Scientist: How does a nanobody grip a surface where greasy helical side chains lie between charged groups and loops? It has to cover the hydrocarbon without stranding polar atoms. That is the problem on replication factor A protein 3 from Agaricomycetes.

The target sequence is MADHVTPRVNFAQHSKFVGRTVRVAGKVKKTNHDQTLVLECSDGGEILAKMSMEHQVDTAFVELIGQVLEPGVLKVRAVISLSDDMDTKILNYVAELWHDPKYESMF

The starting nanobody is QVQLVESGGGLVRTGGSLRLSCAASGSISGLLIFKWYRQAPGLQREWIATIFPGVPNDYASSVEGRFTGSRENEETVYLYLNNLEPEDTAVYYCEVVLVATLGSYWGQGTQVTVSS

Colleague: Every structure and outcome here is computed, not measured. Numbering runs sequentially along each chain, without an antibody scheme. Initially, the binder's Ile33, Thr50 and Phe52 gather around target Ile90, with Ile33 and Phe52 also meeting Tyr93. The CDR3 backbone hydrogen-bonds to target Arg8, while binder Lys35, Arg45 and Asp58 form salt bridges with Asp87, Asp85 and Lys89, respectively. This design is our baseline until a mutant improves on it.

Scientist: What happens with Thr50Gly+Leu102Val, in CDR2 and CDR3?

Colleague: That mutant is predicted to bind far more weakly. Binder Thr50 normally rests on target Ile90, and Leu102 on Arg8, Leu82, Leu91 and Val94. Shortening both may remove too much nonpolar surface, but the mutant has no reliable modelled pose, and neither mutation can be singled out.

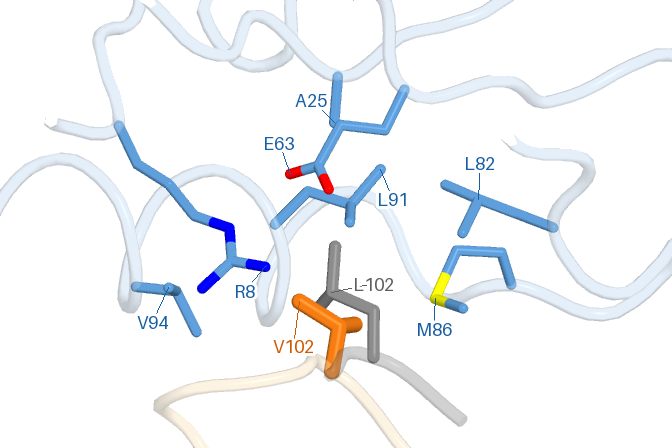
Leu102Val near target Leu82, Leu91 and Val94, with the old side chain gray, the new one orange and target residues blue. These views use one predicted model apiece and draw its polar contacts as dashes; the text counts only contacts that most of the models share.

Scientist: And Leu31Gly+Phe52Tyr, in CDR1 and CDR2?

Colleague: It is expected to be a stronger binder and becomes the baseline. Where Leu31 leaned on target Met106, Gly31 makes a backbone-to-backbone hydrogen bond with it. Tyr52 keeps target Tyr93 but gives up Lys89 and Ile90. Binder Pro53 and Val99 now reach Met106, and Ala100 reaches Phe107, although Leu102 leaves Arg8. The target's tail seems to settle closer, but this pair alone cannot apportion the credit.

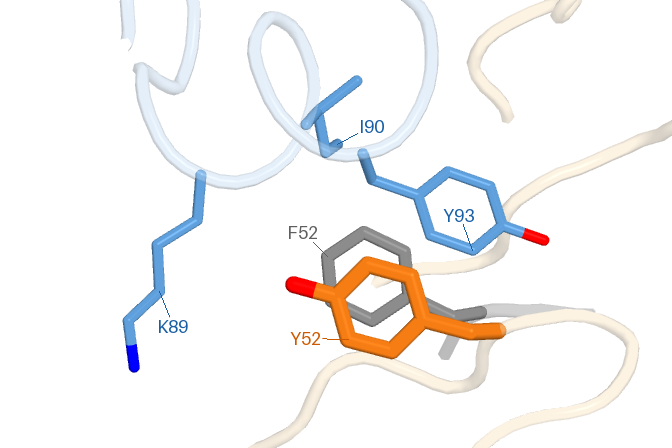
Phe52Tyr with target Lys89, Ile90 and Tyr93.

Scientist: What about Pro53Val in CDR2?

Colleague: The mutant is predicted to bind more tightly, so Val53 is carried forward. It preserves the backbone hydrogen bond to target Tyr93 and the contact with Met106, while its packing shifts from Tyr93 to Tyr103. A branched side chain, free of proline's ring, may fit better between Tyr103 and Met106.

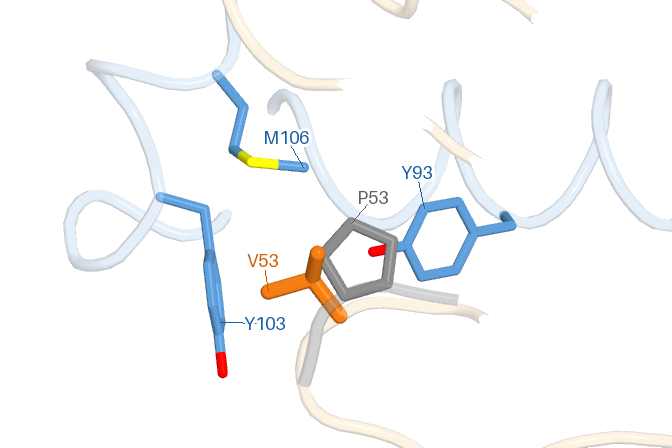
Pro53Val with target Tyr93, Tyr103 and Met106.

Scientist: Next door, what does Gly54Asp do?

Colleague: Predicted binding is about the same, and the baseline keeps Gly54. Glycine only grazes target Tyr103, whereas aspartate lies against it and forms a hydrogen bond. Binder Thr50 and Tyr52 also pick up target Ile90, and Lys35 bonds to the Asp85 backbone. However, binder Val53 loses Tyr103, so gains and losses may cancel.

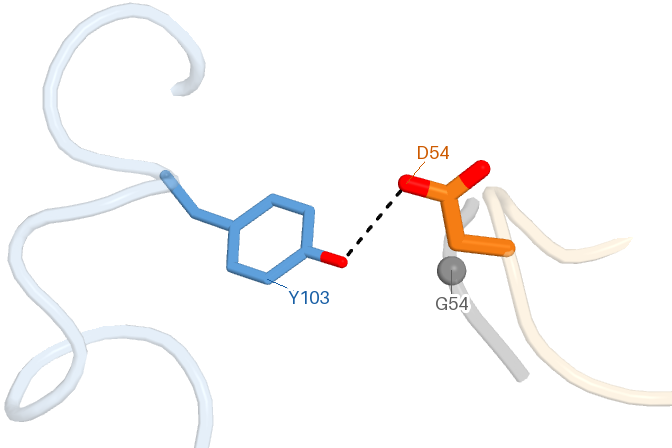
Gly54Asp beside target Tyr103.

Scientist: How does Gly31Leu+Val53Leu fare?

Colleague: We expect a much weaker binder. Leu53 keeps valine's partners, but Leu31 forfeits the backbone bond to target Met106 and merely brushes Tyr93, Leu97 and Met106. Binder Val99 also loses Met106, and Ala100 loses Phe107. Extra bulk may push the tail away, though both mutations add some.

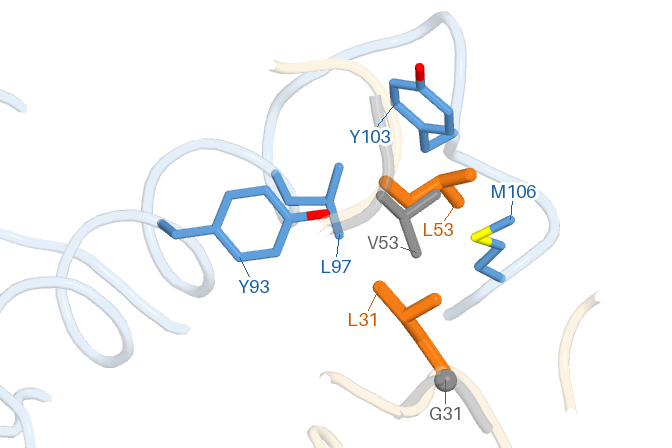
Gly31Leu+Val53Leu with target Tyr93, Leu97, Tyr103 and Met106.

Scientist: Moving to CDR3, what about Ala100Pro?

Colleague: It is predicted to bind much more weakly. Proline retains the backbone bond to target Arg8 and the Phe107 contact, and adds Trp98. Elsewhere, binder Gly31 and Val53 lose their hold on target Met106, and Val97 leaves Ile90. The rigid ring may shift how the whole nanobody sits.

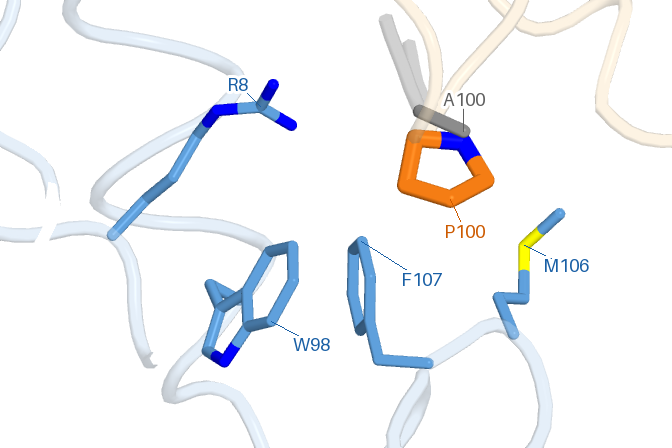
Ala100Pro with target Arg8, Trp98 and Phe107.

Scientist: And Tyr52Met in CDR2?

Colleague: That gives a weaker predicted binder. Methionine still meets target Tyr93, but binder Gly31 loses its bond to Met106, Val53 slips off Met106, and the Lys35 salt bridge to target Asp87 breaks. A few contacts form elsewhere, apparently without compensating. Tyrosine's flat ring may position its neighbours better than a flexible chain does.

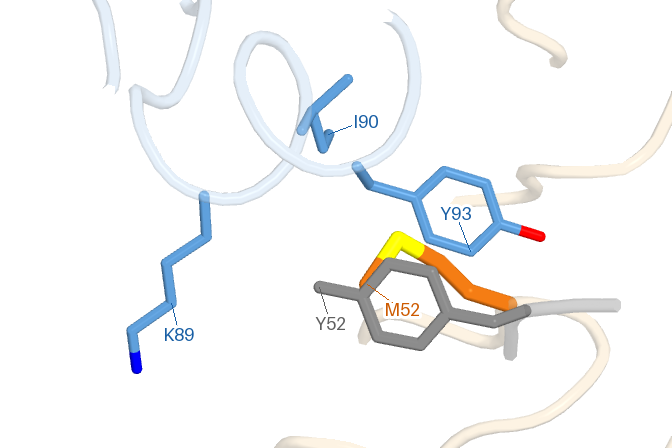
Tyr52Met with target Lys89, Ile90 and Tyr93.

Scientist: What does Val99Thr do in CDR3?

Colleague: The prediction is that it binds more weakly. Threonine keeps valine's backbone bond to target Arg8 and its packing against Val94, Met106 and Phe107. It even adds a hydrogen bond to the Met106 backbone, while binder Ala100 loses Phe107. The shapes are similar, so the likely cost is stripping water from a hydroxyl to place it among greasy side chains.

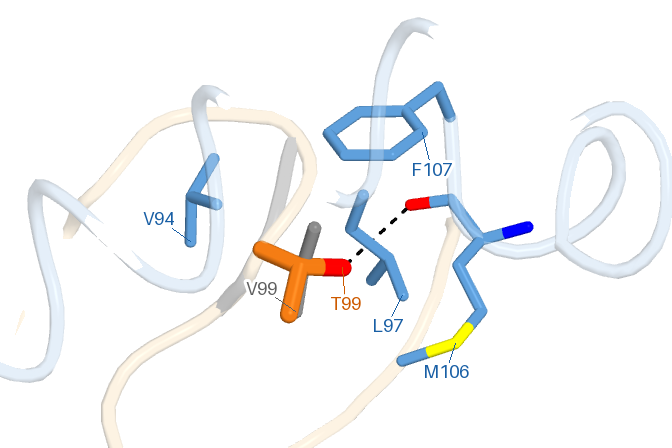
Val99Thr with target Val94, Leu97, Met106 and Phe107.

Scientist: What about Gly31Leu by itself?

Colleague: It is expected to be a far weaker binder. Leucine packs against target Leu97 and Met106, but the backbone bond to Met106 disappears. Binder Val53 and Val99 lose Met106 too, and Ala100 loses Phe107. This isolates position 31: in this baseline, having no side chain apparently lets the target's tail come close.

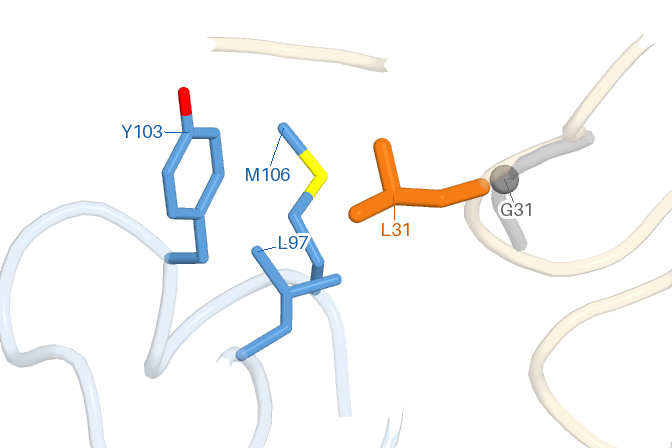
Gly31Leu with target Leu97, Tyr103 and Met106.

Scientist: And Ile33Val+Ser104Thr, in CDR1 and CDR3?

Colleague: This pair is predicted to bind more tightly, and both mutations enter the baseline. Val33 covers target Ile90 and Tyr93 just as isoleucine did. Ser104 had no consistent partner, and Thr104 only skims target Ser83 and Met86. Such small contact changes don't explain the gain or show which mutation supplies it.

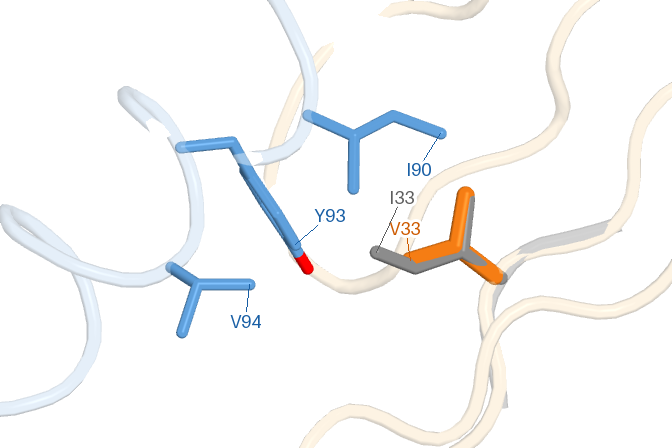
Ile33Val with target Ile90, Tyr93 and Val94.

Scientist: How about Gly30Arg+Asp58Tyr, in CDR1 and CDR2?

Colleague: Expect a much weaker binder. Gly30 hardly meets the target's tail, whereas Arg30 bonds to the Ser105 backbone and lies on Met106. Yet binder Gly31 loses its Met106 bond, and Tyr58 replaces a salt bridge to target Lys89 with a glancing touch. Either loss could matter.

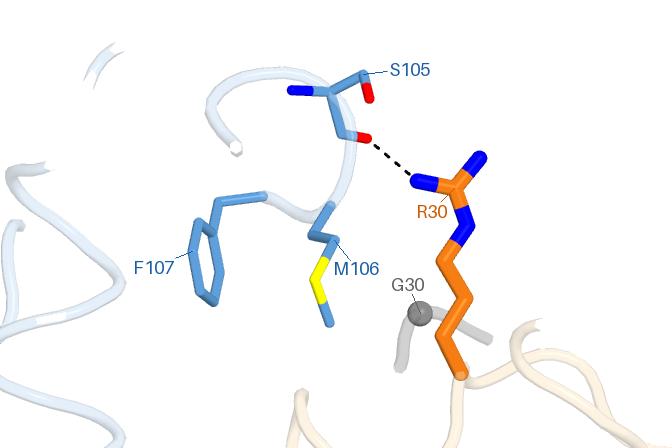
Gly30Arg with target Ser105, Met106 and Phe107.

Scientist: What comes of Gly54Pro+Leu102Ile?

Colleague: The mutant is predicted to bind far more weakly. Pro54 makes fuller contact with target Tyr103, and Ile102 keeps Leu82 and Leu91 but trades Val94 for Met86. Binder Lys35 stops packing against target Asp87 and Ile90, and Val53 leaves Met106. Proline may strain CDR2, or isoleucine may branch too near the backbone for this patch.

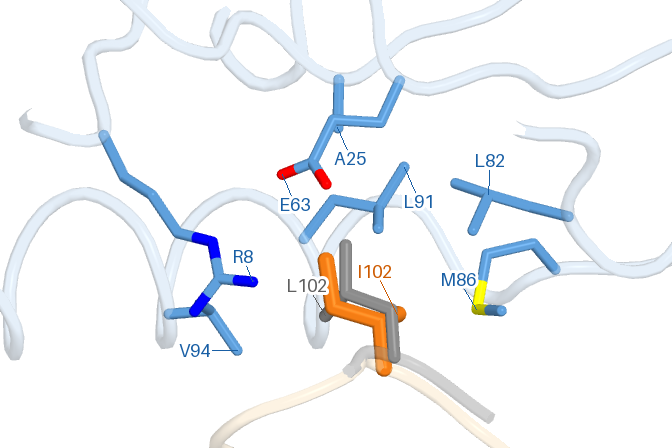
Leu102Ile with target Leu82, Met86, Leu91 and Val94.

Scientist: And Tyr52Trp+Thr104Tyr?

Colleague: A far weaker binder is expected. Trp52 extends beyond target Tyr93 to Lys89 and Ile90, while Tyr104 spreads over Ser83, Asp85 and Met86. Meanwhile, binder Val33 loses Ile90, Val55 loses Tyr93, and Lys35 no longer nestles against Asp87. One or both larger rings may prop the surfaces apart.

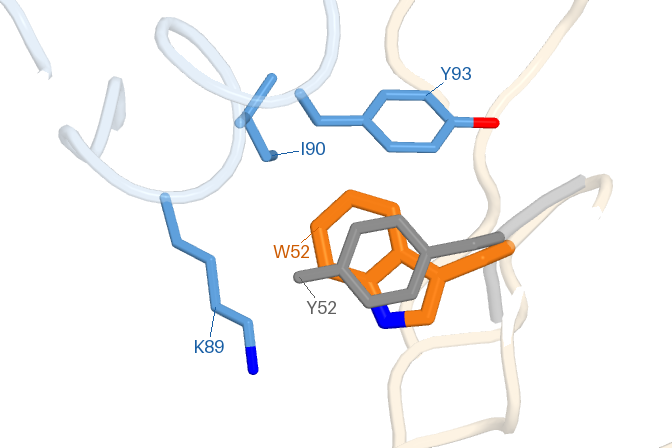
Tyr52Trp with target Lys89, Ile90 and Tyr93.

Scientist: What about the CDR3 pair Ala100Tyr+Thr101Ile?

Colleague: It is predicted to bind much more weakly. Tyr100 keeps alanine's links to target Arg8 and Phe107 and adds Trp98. Position 101 remains peripheral, still brushing Arg8 but no longer Leu82. The contacts offer no clear cause, though proline at 100 also reached Trp98 and fared badly, hinting that a small residue suits this spot.

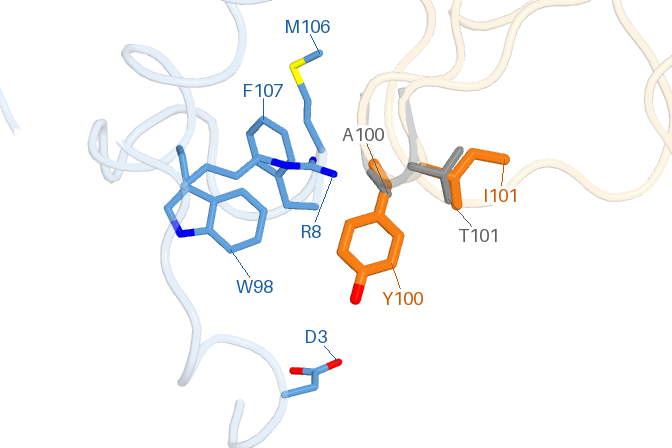
Ala100Tyr+Thr101Ile with target Arg8, Trp98 and Phe107.

Scientist: What does Val53Pro do in the present baseline?

Colleague: It is expected to be a weaker binder. The backbone bond to target Tyr93 and the Met106 contact survive, but packing returns from Tyr103 to Tyr93. That mirrors the earlier substitution and supports the idea that valine fits this position better.

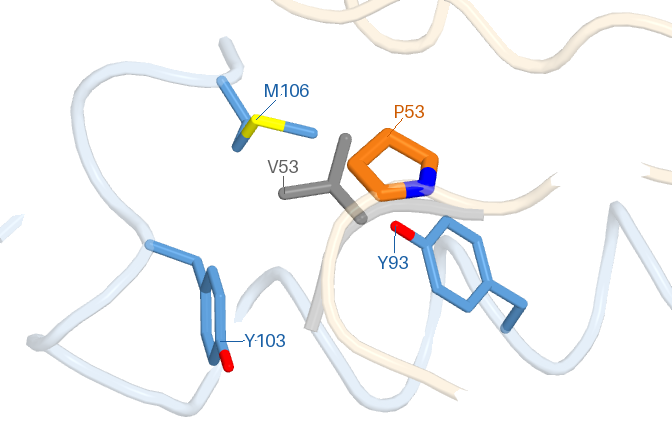
Val53Pro with target Tyr93, Tyr103 and Met106.

Scientist: And Tyr52Ser+Thr101Leu?

Colleague: That mutant is predicted to bind far more weakly. Serine removes the ring that rested on target Tyr93, and leucine replaces a threonine that scarcely reached Arg8 and Leu82. No dependable pose emerges to show new contacts. Losing the ring is a plausible cause, given the methionine result, but Leu101 may contribute.

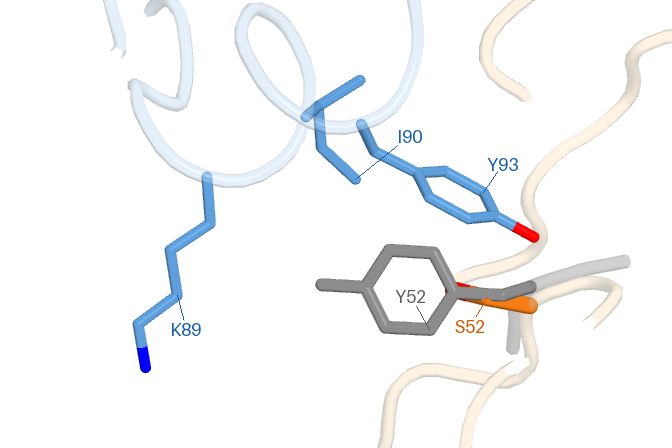
Tyr52Ser with target Lys89, Ile90 and Tyr93.

Scientist: How does Gly54Arg fare in CDR2?

Colleague: We expect a much weaker binder. Arginine leans on target Tyr103, which glycine only grazed, and binder Val53 loses that contact. Aspartate caused the same loss without a net penalty, so that alone is no explanation. Arginine lacks aspartate's hydrogen bond, and its length or its positive charge near target Lys102 may also hurt.

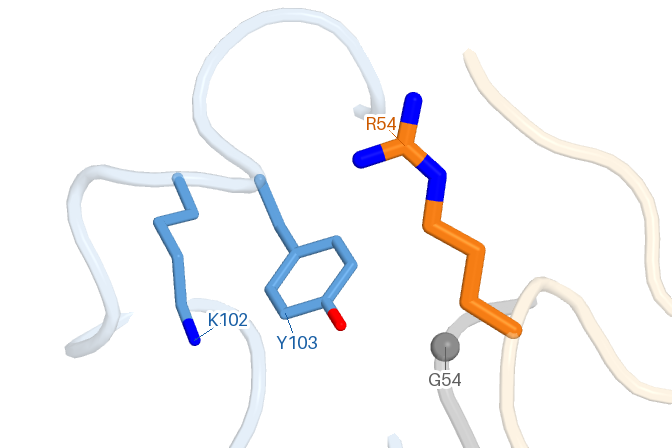
Gly54Arg with target Lys102 and Tyr103.

Scientist: Which design comes out best overall?

Colleague: The one carrying Leu31Gly+Ile33Val+Phe52Tyr+Pro53Val+Ser104Thr. It is predicted to bind far more tightly than the start, with a confidently modelled interface.

Its sequence is QVQLVESGGGLVRTGGSLRLSCAASGSISGGLVFKWYRQAPGLQREWIATIYVGVPNDYASSVEGRFTGSRENEETVYLYLNNLEPEDTAVYYCEVVLVATLGTYWGQGTQVTVSS

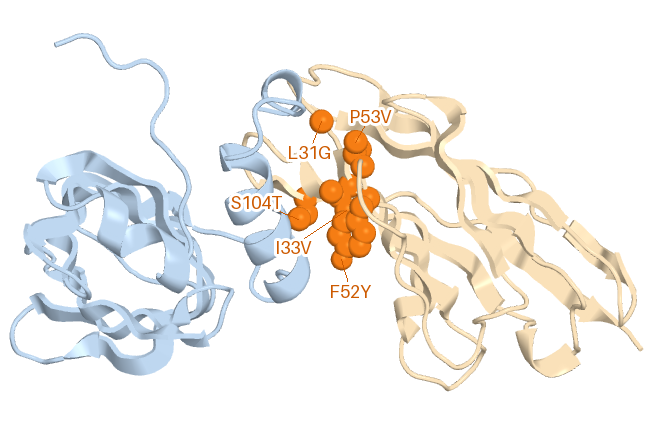
The whole final complex, with the target pale blue, the binder pale orange and side chains that differ from the start as orange spheres.

Scientist: So what does this target want from a binder?

Colleague: The predictions favor a close fit to the target's helix and tail, mostly through compact side chains. At the tail, they favor binder Gly31 for its backbone bond to Met106, Val53 against Tyr103 and Met106, and nonpolar Val99 and small Ala100 against Phe107, with their backbones bonded to Arg8.

Along the helix, the favored design puts binder Val33 and Val97 on target Ile90, Tyr52 and Val55 on Tyr93, and Leu102 among Leu82, Leu91 and Val94. Binder Lys35 and Asp58 supply opposite charges for target Asp87 and Lys89. Several of these preferences, including those at 33, 58 and 102, rest only on paired mutations, and Lys35, Val55 and Val97 are never varied.

The single mutants argue against leucine at binder position 31, methionine at 52, proline at 53 or 100, arginine at 54 and threonine at 99. Above all, avoid buying a new local contact at the expense of the neighbours' hold on target Met106 and Phe107.